Mutating a minibinder against the leucine-responsive regulatory protein

The target is the leucine-responsive regulatory protein from Actinomycetota.

Target sequence: MDRIDHAILDHLVADGRISNAELAQRVGLSPSPCLRRVRALEDAGVVTGYHAAVNQAALGRGLRLLVHVDMADQRRDTVQAFEAAVGEVDEIVGCRRMFGNPDYLLDVAVSGFEAYEQLYMERLTALPGVATTTSQIIMKVVKQSPGHSPLR

Starting binder sequence: GKPPSSASLSFRINPEKTTEEERREAMALVRRLLEGIQSGSFLGDVDKTFRIGKNIEIKLRVRN

Folding the sequences together gives this model.
Amino acid sequence: MDRIDHAILDHLVADGRISNAELAQRVGLSPSPCLRRVRALEDAGVVTGYHAAVNQAALGRGLRLLVHVDMADQRRDTVQAFEAAVGEVDEIVGCRRMFGNPDYLLDVAVSGFEAYEQLYMERLTALPGVATTTSQIIMKVVKQSPGHSPLR
Amino acid sequence: GKPPSSASLSFRINPEKTTEEERREAMALVRRLLEGIQSGSFLGDVDKTFRIGKNIEIKLRVRN
């Protein structure tokens, strides 16, 4: 991957809706070779996709929590059932399986603490294989990566 | 009230070893603590741990 490919990536990260004509101008290419480079980066899996970054507060989900999950066991069927169940919960906007402790980190977005209480009592306690949860309320998002929900 | 310069509020629950009533009591306390942080009701530095039974722990840290 050369300097032009890195410049293409920088511009795409900043503006995923940039036109090919404008991208080409910024990186010093004509449009056809620029498009071929973008497609090559997509085909190679260097560009994994394009997504809207959505303000969860605008959707009424202004309370964020980071939830640490410790599992009672790590058997494959338990892990598969847990991860499938997590996928069914819309308020869980991120899930990372950790090497070490905790076993999982969940990024949760809800409208307020009453909604989190309801979610916890009805859905999180029903997740298979959970031994303990530790919930941390996020006070402020100071910095976040483009295209990712902010964590800690 | 004046917002604190930093605050941390976390709660650890073992759902298999707690009753629904204990978990509700914990959520009510966390709600009150969160409201206190948001309203600036903690005047000095705070570092407190609250326990409900053996299997719920709530930690509050405030720095002004």

All structures and effects here are computed, by comparing predicted interfaces, and none is measured.

Round 1. The binder's strand residue F11 packs against target F113, Y116 and S135 and shares a backbone hydrogen bond with S135, while its helix residue R24 grazes target E117 and M121. Hypothetically, would F11Y/R24E make the starting design worse at binding, or better?

Prediction: Far worse, with no reliable bound structure. The added hydroxyl may be hard to bury, or the glutamate may repel target E117; the two effects cannot be separated.

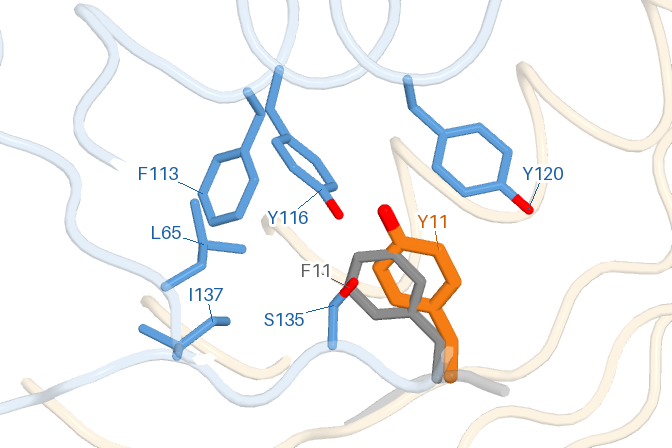
F11Y near target F113, Y116 and S135, with the old side chain gray, the new one orange and target residues blue. Here and below, any dashes link polar atoms that lie close in one sampled model; some don't hold up in repeat predictions, and the text doesn't count them.

Round 2. Binder I13, on the same strand, rests against target Y120 and hydrogen bonds through its backbone to T133. Does I13V weaken predicted binding?

Prediction: Yes, greatly, and the binder has no dependable placement. Valine is one carbon shorter and may leave a gap beside target Y120.

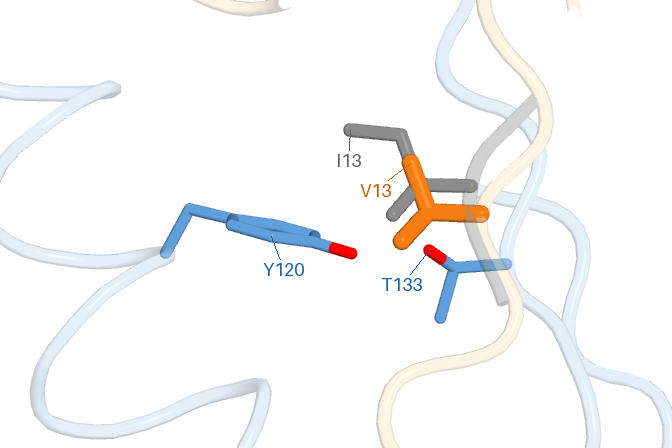
I13V near target Y120 and T133.

Round 3. Binder strand residue L9 meets target I137 through both packing and a backbone hydrogen bond. Assess whether L9Y damages modelled binding.

Prediction: It does, severely, leaving no credible complex. A rigid ring with a polar tip may suit this greasy site less well than leucine.

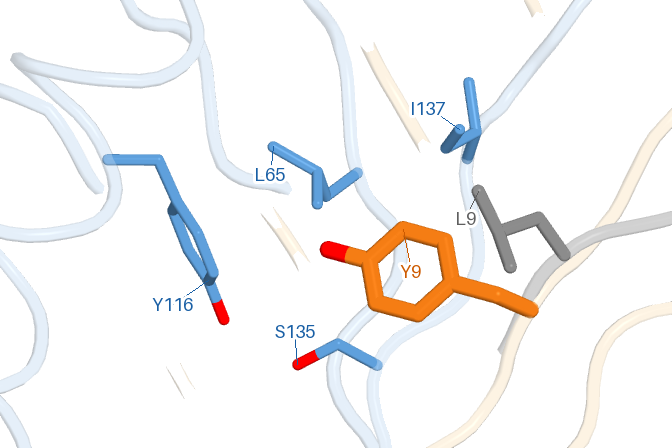
L9Y near target L65, Y116, S135 and I137.

Round 4. Binder N14, on the strand, lies against target T132, and binder R31, on the helix, against target F113 and E114. Say whether N14D/R31K raises predicted binding.

Prediction: It does, and this variant becomes the current lead. Both positions keep their packing, while D14 adds a hydrogen bond to target T132 and K31 a salt bridge to E114. Binder P15 also reaches target V130. Either new polar interaction could be responsible.

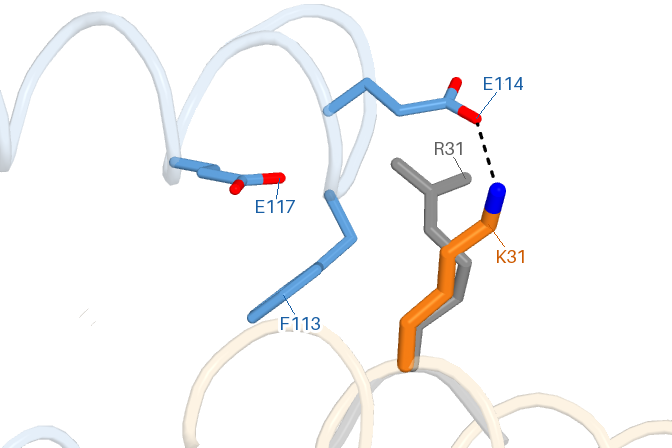
R31K near target F113, E114 and E117.

Round 5. Binder D14 hydrogen bonds to target T132, and binder K31 lies on target F113 while pairing with E114. Imagine a version that differs from the current lead only by D14N/K31L. How would its computed affinity compare?

Prediction: Much lower, with no settled binding position. Asparagine at 14 merely restores the starting residue, which points to L31. Unlike arginine or lysine, leucine offers no positive charge to target E114.

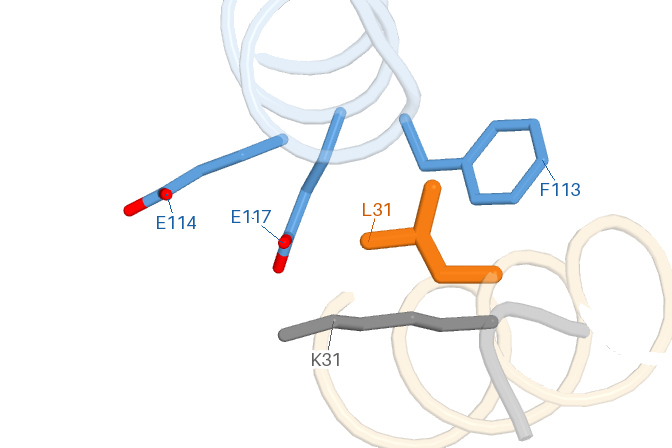
K31L near target F113, E114 and E117.

Round 6. Binder E20, on the helix, only brushes target M121. Which better describes the E20K variant in the model: a stronger binder than the current lead, or a weaker one?

Prediction: A much weaker one, without a reliable bound structure. So slight a contact does not explain this, though reversing the charge might disturb the binder's own helix.

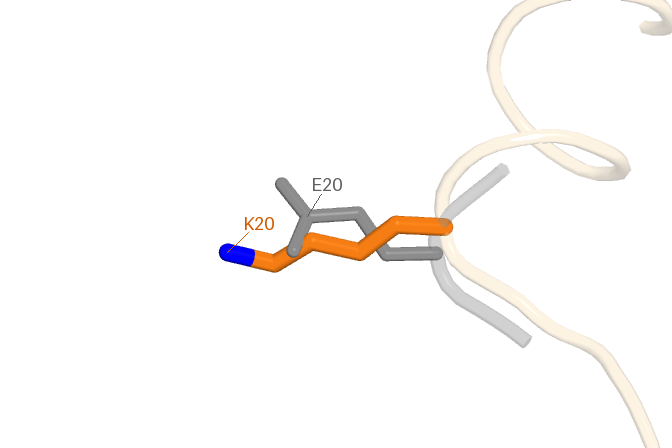
E20K, with no target residue close enough to be drawn.

Round 7. In the current lead, binder R24 forms a salt bridge with target E117 and packs against M121, while binder K31 contacts target F113 and pairs with E114. Hypothetically, would R24Y/K31R make binding worse or better?

Prediction: Far worse, and no convincing complex emerges. The starting design accommodates arginine at 31, so suspicion falls on the bulky, uncharged Y24, although it is not tested alone.

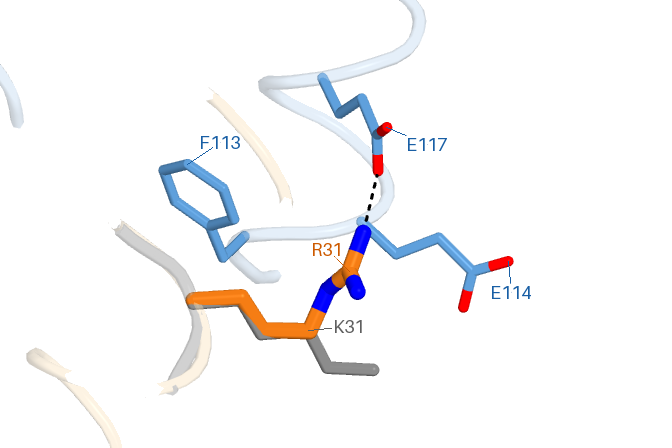
K31R near target F113, E114 and E117.

Round 8. Binder loop residue E16 skims target V130, and binder K31 has its contacts with target F113 and E114. Does E16I/K31H weaken predicted binding?

Prediction: Yes, sharply, with the binder's placement uncertain. Histidine is shorter than lysine and mostly neutral, so it probably cannot sustain the salt bridge. I16 may also contribute.

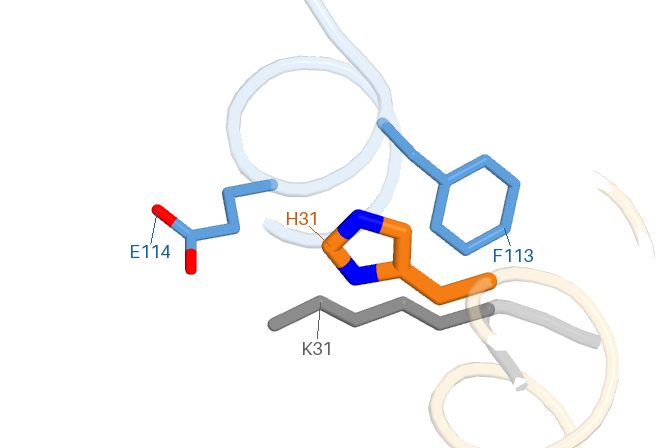
K31H near target F113 and E114.

Round 9. Binder strand residue R12 lies across target T132 and T134, and binder helix residue V30 touches target F113. Assess whether R12T/V30W damages modelled binding.

Prediction: It does, badly, and no trustworthy complex results. Tryptophan may be too large for valine's space, or threonine too short to cover the target strand as arginine does.

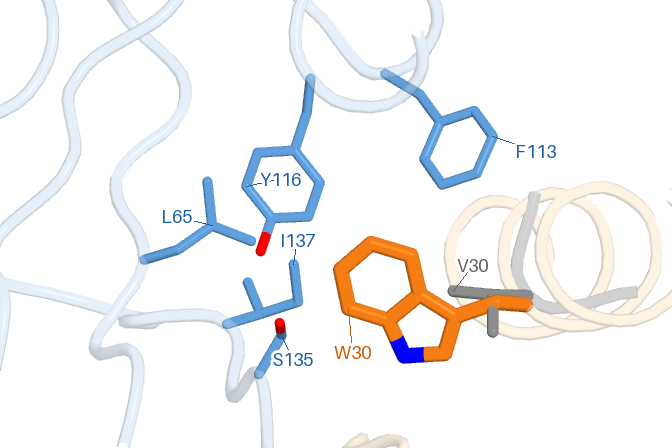
V30W near target L65, F113, Y116 and I137.

Round 10. Binder M27, on the helix, packs against target F113, E117 and Y120. Say whether M27F raises predicted binding.

Prediction: It does, and F27 joins D14 and K31 in the current lead. The ring keeps methionine's contacts and adds target Y116 and M121. A broad, flat, nonpolar side chain probably fills this aromatic stretch of the target helix more completely.

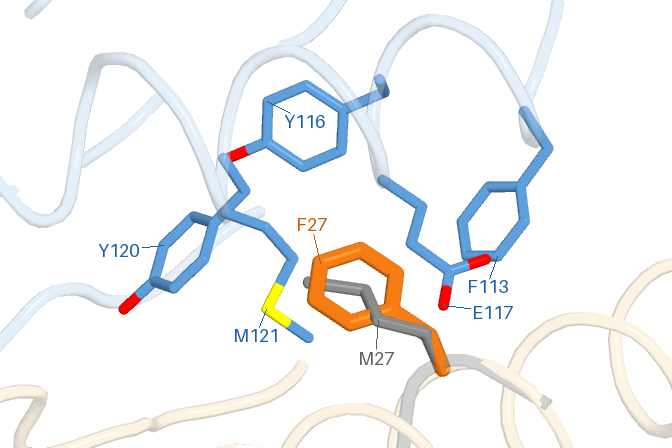
M27F near target F113, Y116, E117, Y120 and M121.

Round 11. In the binder's loop, P15 rests on target T125 and V130, and E16 grazes V130. Imagine the current lead with only P15L/E16L added. How would its computed affinity compare?

Prediction: Higher, and both leucines are carried forward. L15 keeps proline's contacts, reaches target Y120 and makes a backbone hydrogen bond with A131, against which L16 now packs. Binder D14 loses its hydrogen bond to target T132, and binder I13 loses one of its bonds to T133. Proline has no backbone NH to donate, so replacing it plausibly extends the strand pairing, though L16 may share the credit.

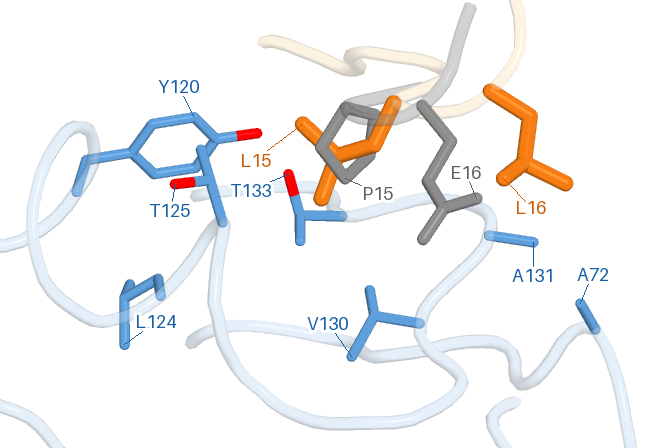
P15L/E16L near target Y120, T125, V130 and A131.

Round 12. Binder S5, early in the strand, has only marginal contact with target M139. Is the S5A variant expected to be a stronger binder than the current lead, or a weaker one?

Prediction: Neither; it binds about equally, and the lead stays. Alanine is just as peripheral, suggesting that the serine hydroxyl contributes little.

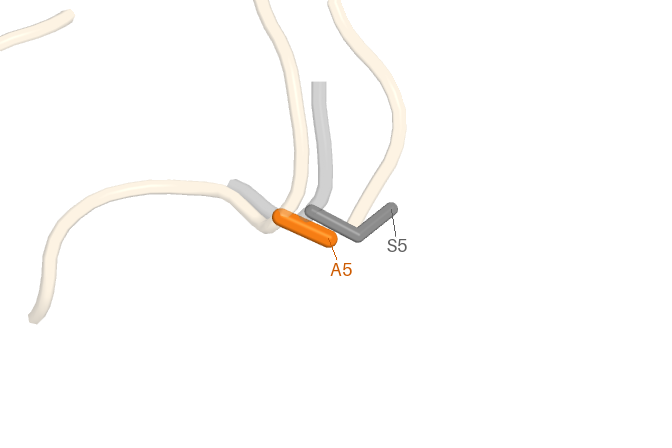
S5A, with no target residue close enough to be drawn.

Round 13. Binder A7, on the strand, brushes target M139. Binder L15 packs against target Y120, T125 and V130 and shares a backbone hydrogen bond with A131. Hypothetically, would A7H/L15V make binding worse or better?

Prediction: Neither, so the lead is unchanged. H7 remains at the fringe. V15 gives up target Y120 and V130 but keeps T125 and the bond to A131, which suggests that the backbone bond matters more here than leucine's reach.

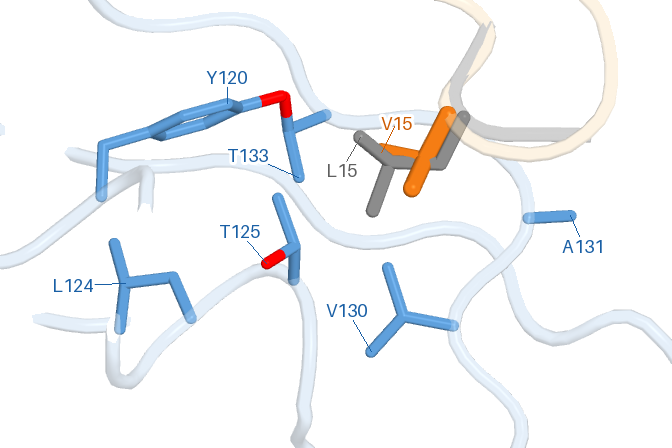
L15V near target Y120, T125, V130 and A131.

Round 14. Binder D14 now only skims target A131 and T132, while binder F27 contacts target F113, Y116, E117, Y120 and M121. Does D14L/F27I weaken predicted binding?

Prediction: Yes, greatly. L14 stays marginal and binder E20 gains contact with target M121, but I27 no longer reaches target Y116. Losing the ring is the likelier cause, although an effect of L14 cannot be excluded.

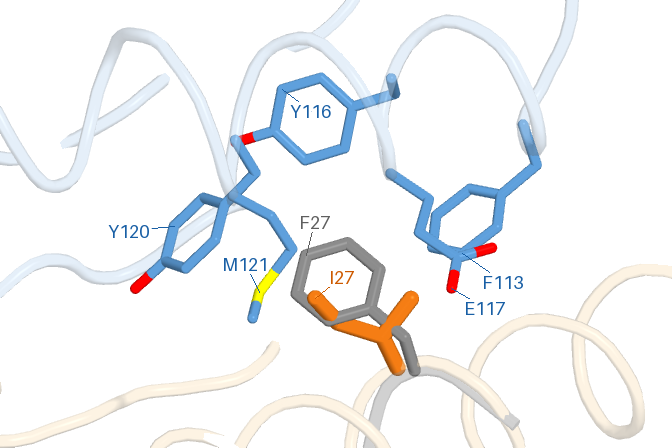
F27I near target F113, Y116, E117, Y120 and M121.

Round 15. Binder L9 still packs against target I137 and pairs with its backbone. Assess whether L9Y, now made in the current lead, damages modelled binding.

Prediction: It does, again by a wide margin. This time a complex is modelled, and Y9 keeps both interactions with target I137. The contacts therefore do not explain the loss, though both attempts suggest that tyrosine fits this position poorly.

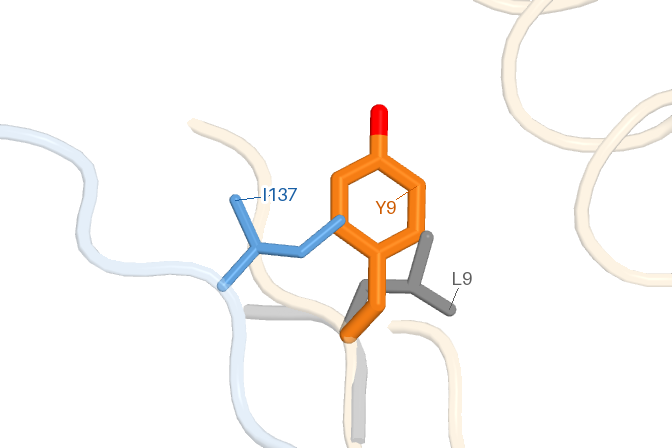
L9Y near target I137.

Round 16. Binder R24 has a salt bridge to target E117 and lies against M121. Say whether R24H raises predicted binding.

Prediction: It doesn't; binding is about flat, and the lead keeps arginine. H24 still packs against target M121 and hydrogen bonds to E117, so a suitably placed donor apparently serves as well as a full charge.

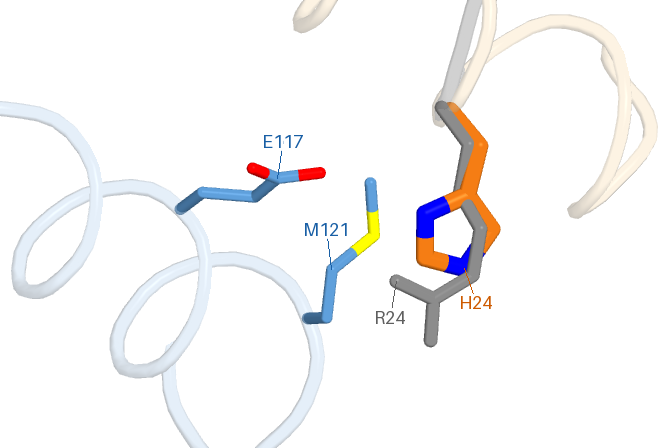
R24H near target E117 and M121.

Round 17. Binder L9 packs and pairs with target I137, and binder F27 sits among target F113, Y116, E117, Y120 and M121. Imagine changing the current lead only by L9G/F27Y. How would its computed affinity compare?

Prediction: Much lower. Y27 keeps the same neighbours, but G9 loses the packing and backbone bond, only grazing target S135, Q136 and I137. Binder S10 also loses its packing against target Q136. Flexible glycine probably loosens this end of the strand, though burying the Y27 hydroxyl could carry a cost too.

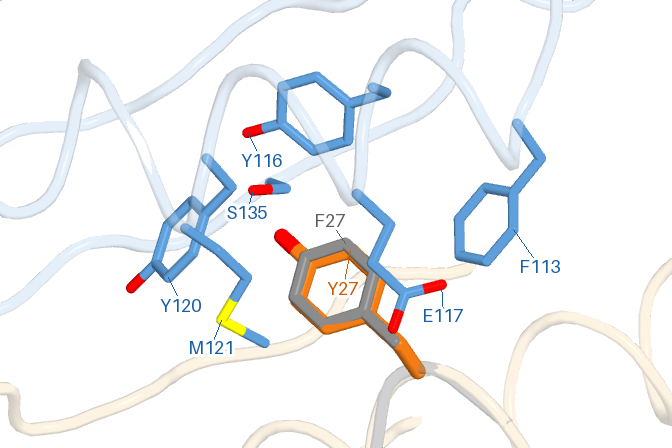
F27Y near target F113, Y116, E117, Y120 and M121.

The best design overall is the lead from round 11, carrying N14D/P15L/E16L/M27F/R31K. Its interface is modelled with confidence, and it is predicted to bind far better than the starting design.

Final binder sequence: GKPPSSASLSFRIDLLKTTEEERREAFALVKRLLEGIQSGSFLGDVDKTFRIGKNIEIKLRVRN

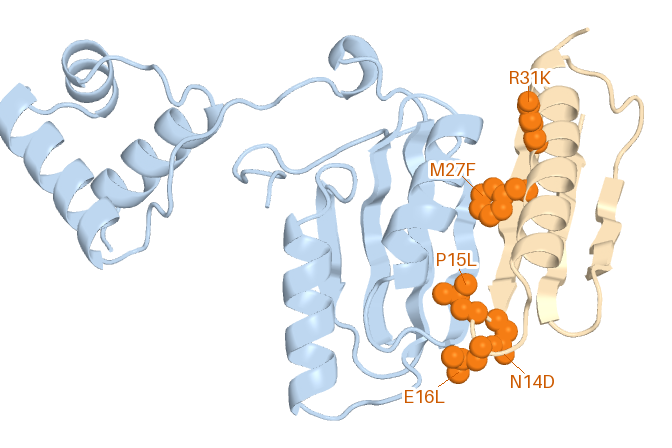
The whole final complex, with the target pale blue, the binder pale orange and side chains that differ from the start as orange spheres.

The predictions favor a binder that pairs a strand with the target's strand and lays a helix against the target's helix. Binder positions 9, 11, 13 and 15 supply backbone hydrogen bonds to target I137, S135, T133 and A131. Their favored side chains are nonpolar: leucine at 9, phenylalanine at 11, isoleucine at 13, and leucine or valine rather than proline at 15.

On the binder's helix, the predictions favor phenylalanine at 27 to cover target F113, Y116 and Y120, with V30 and L34 also packing against F113. Beside this nonpolar core, the target's acidic residues are best met by lysine at binder position 31 for E114, and arginine or histidine at 24 for E117. Binder positions 5 and 7 appear tolerant of the changes tried.

The predictions argue against tyrosine at binder position 9, valine at 13, lysine at 20 and loss of the positive charge at 31. Glycine at 9, tyrosine at 11, threonine at 12, glutamate or tyrosine at 24, isoleucine or tyrosine at 27 and tryptophan at 30 also warrant caution, although each is seen only alongside another mutation.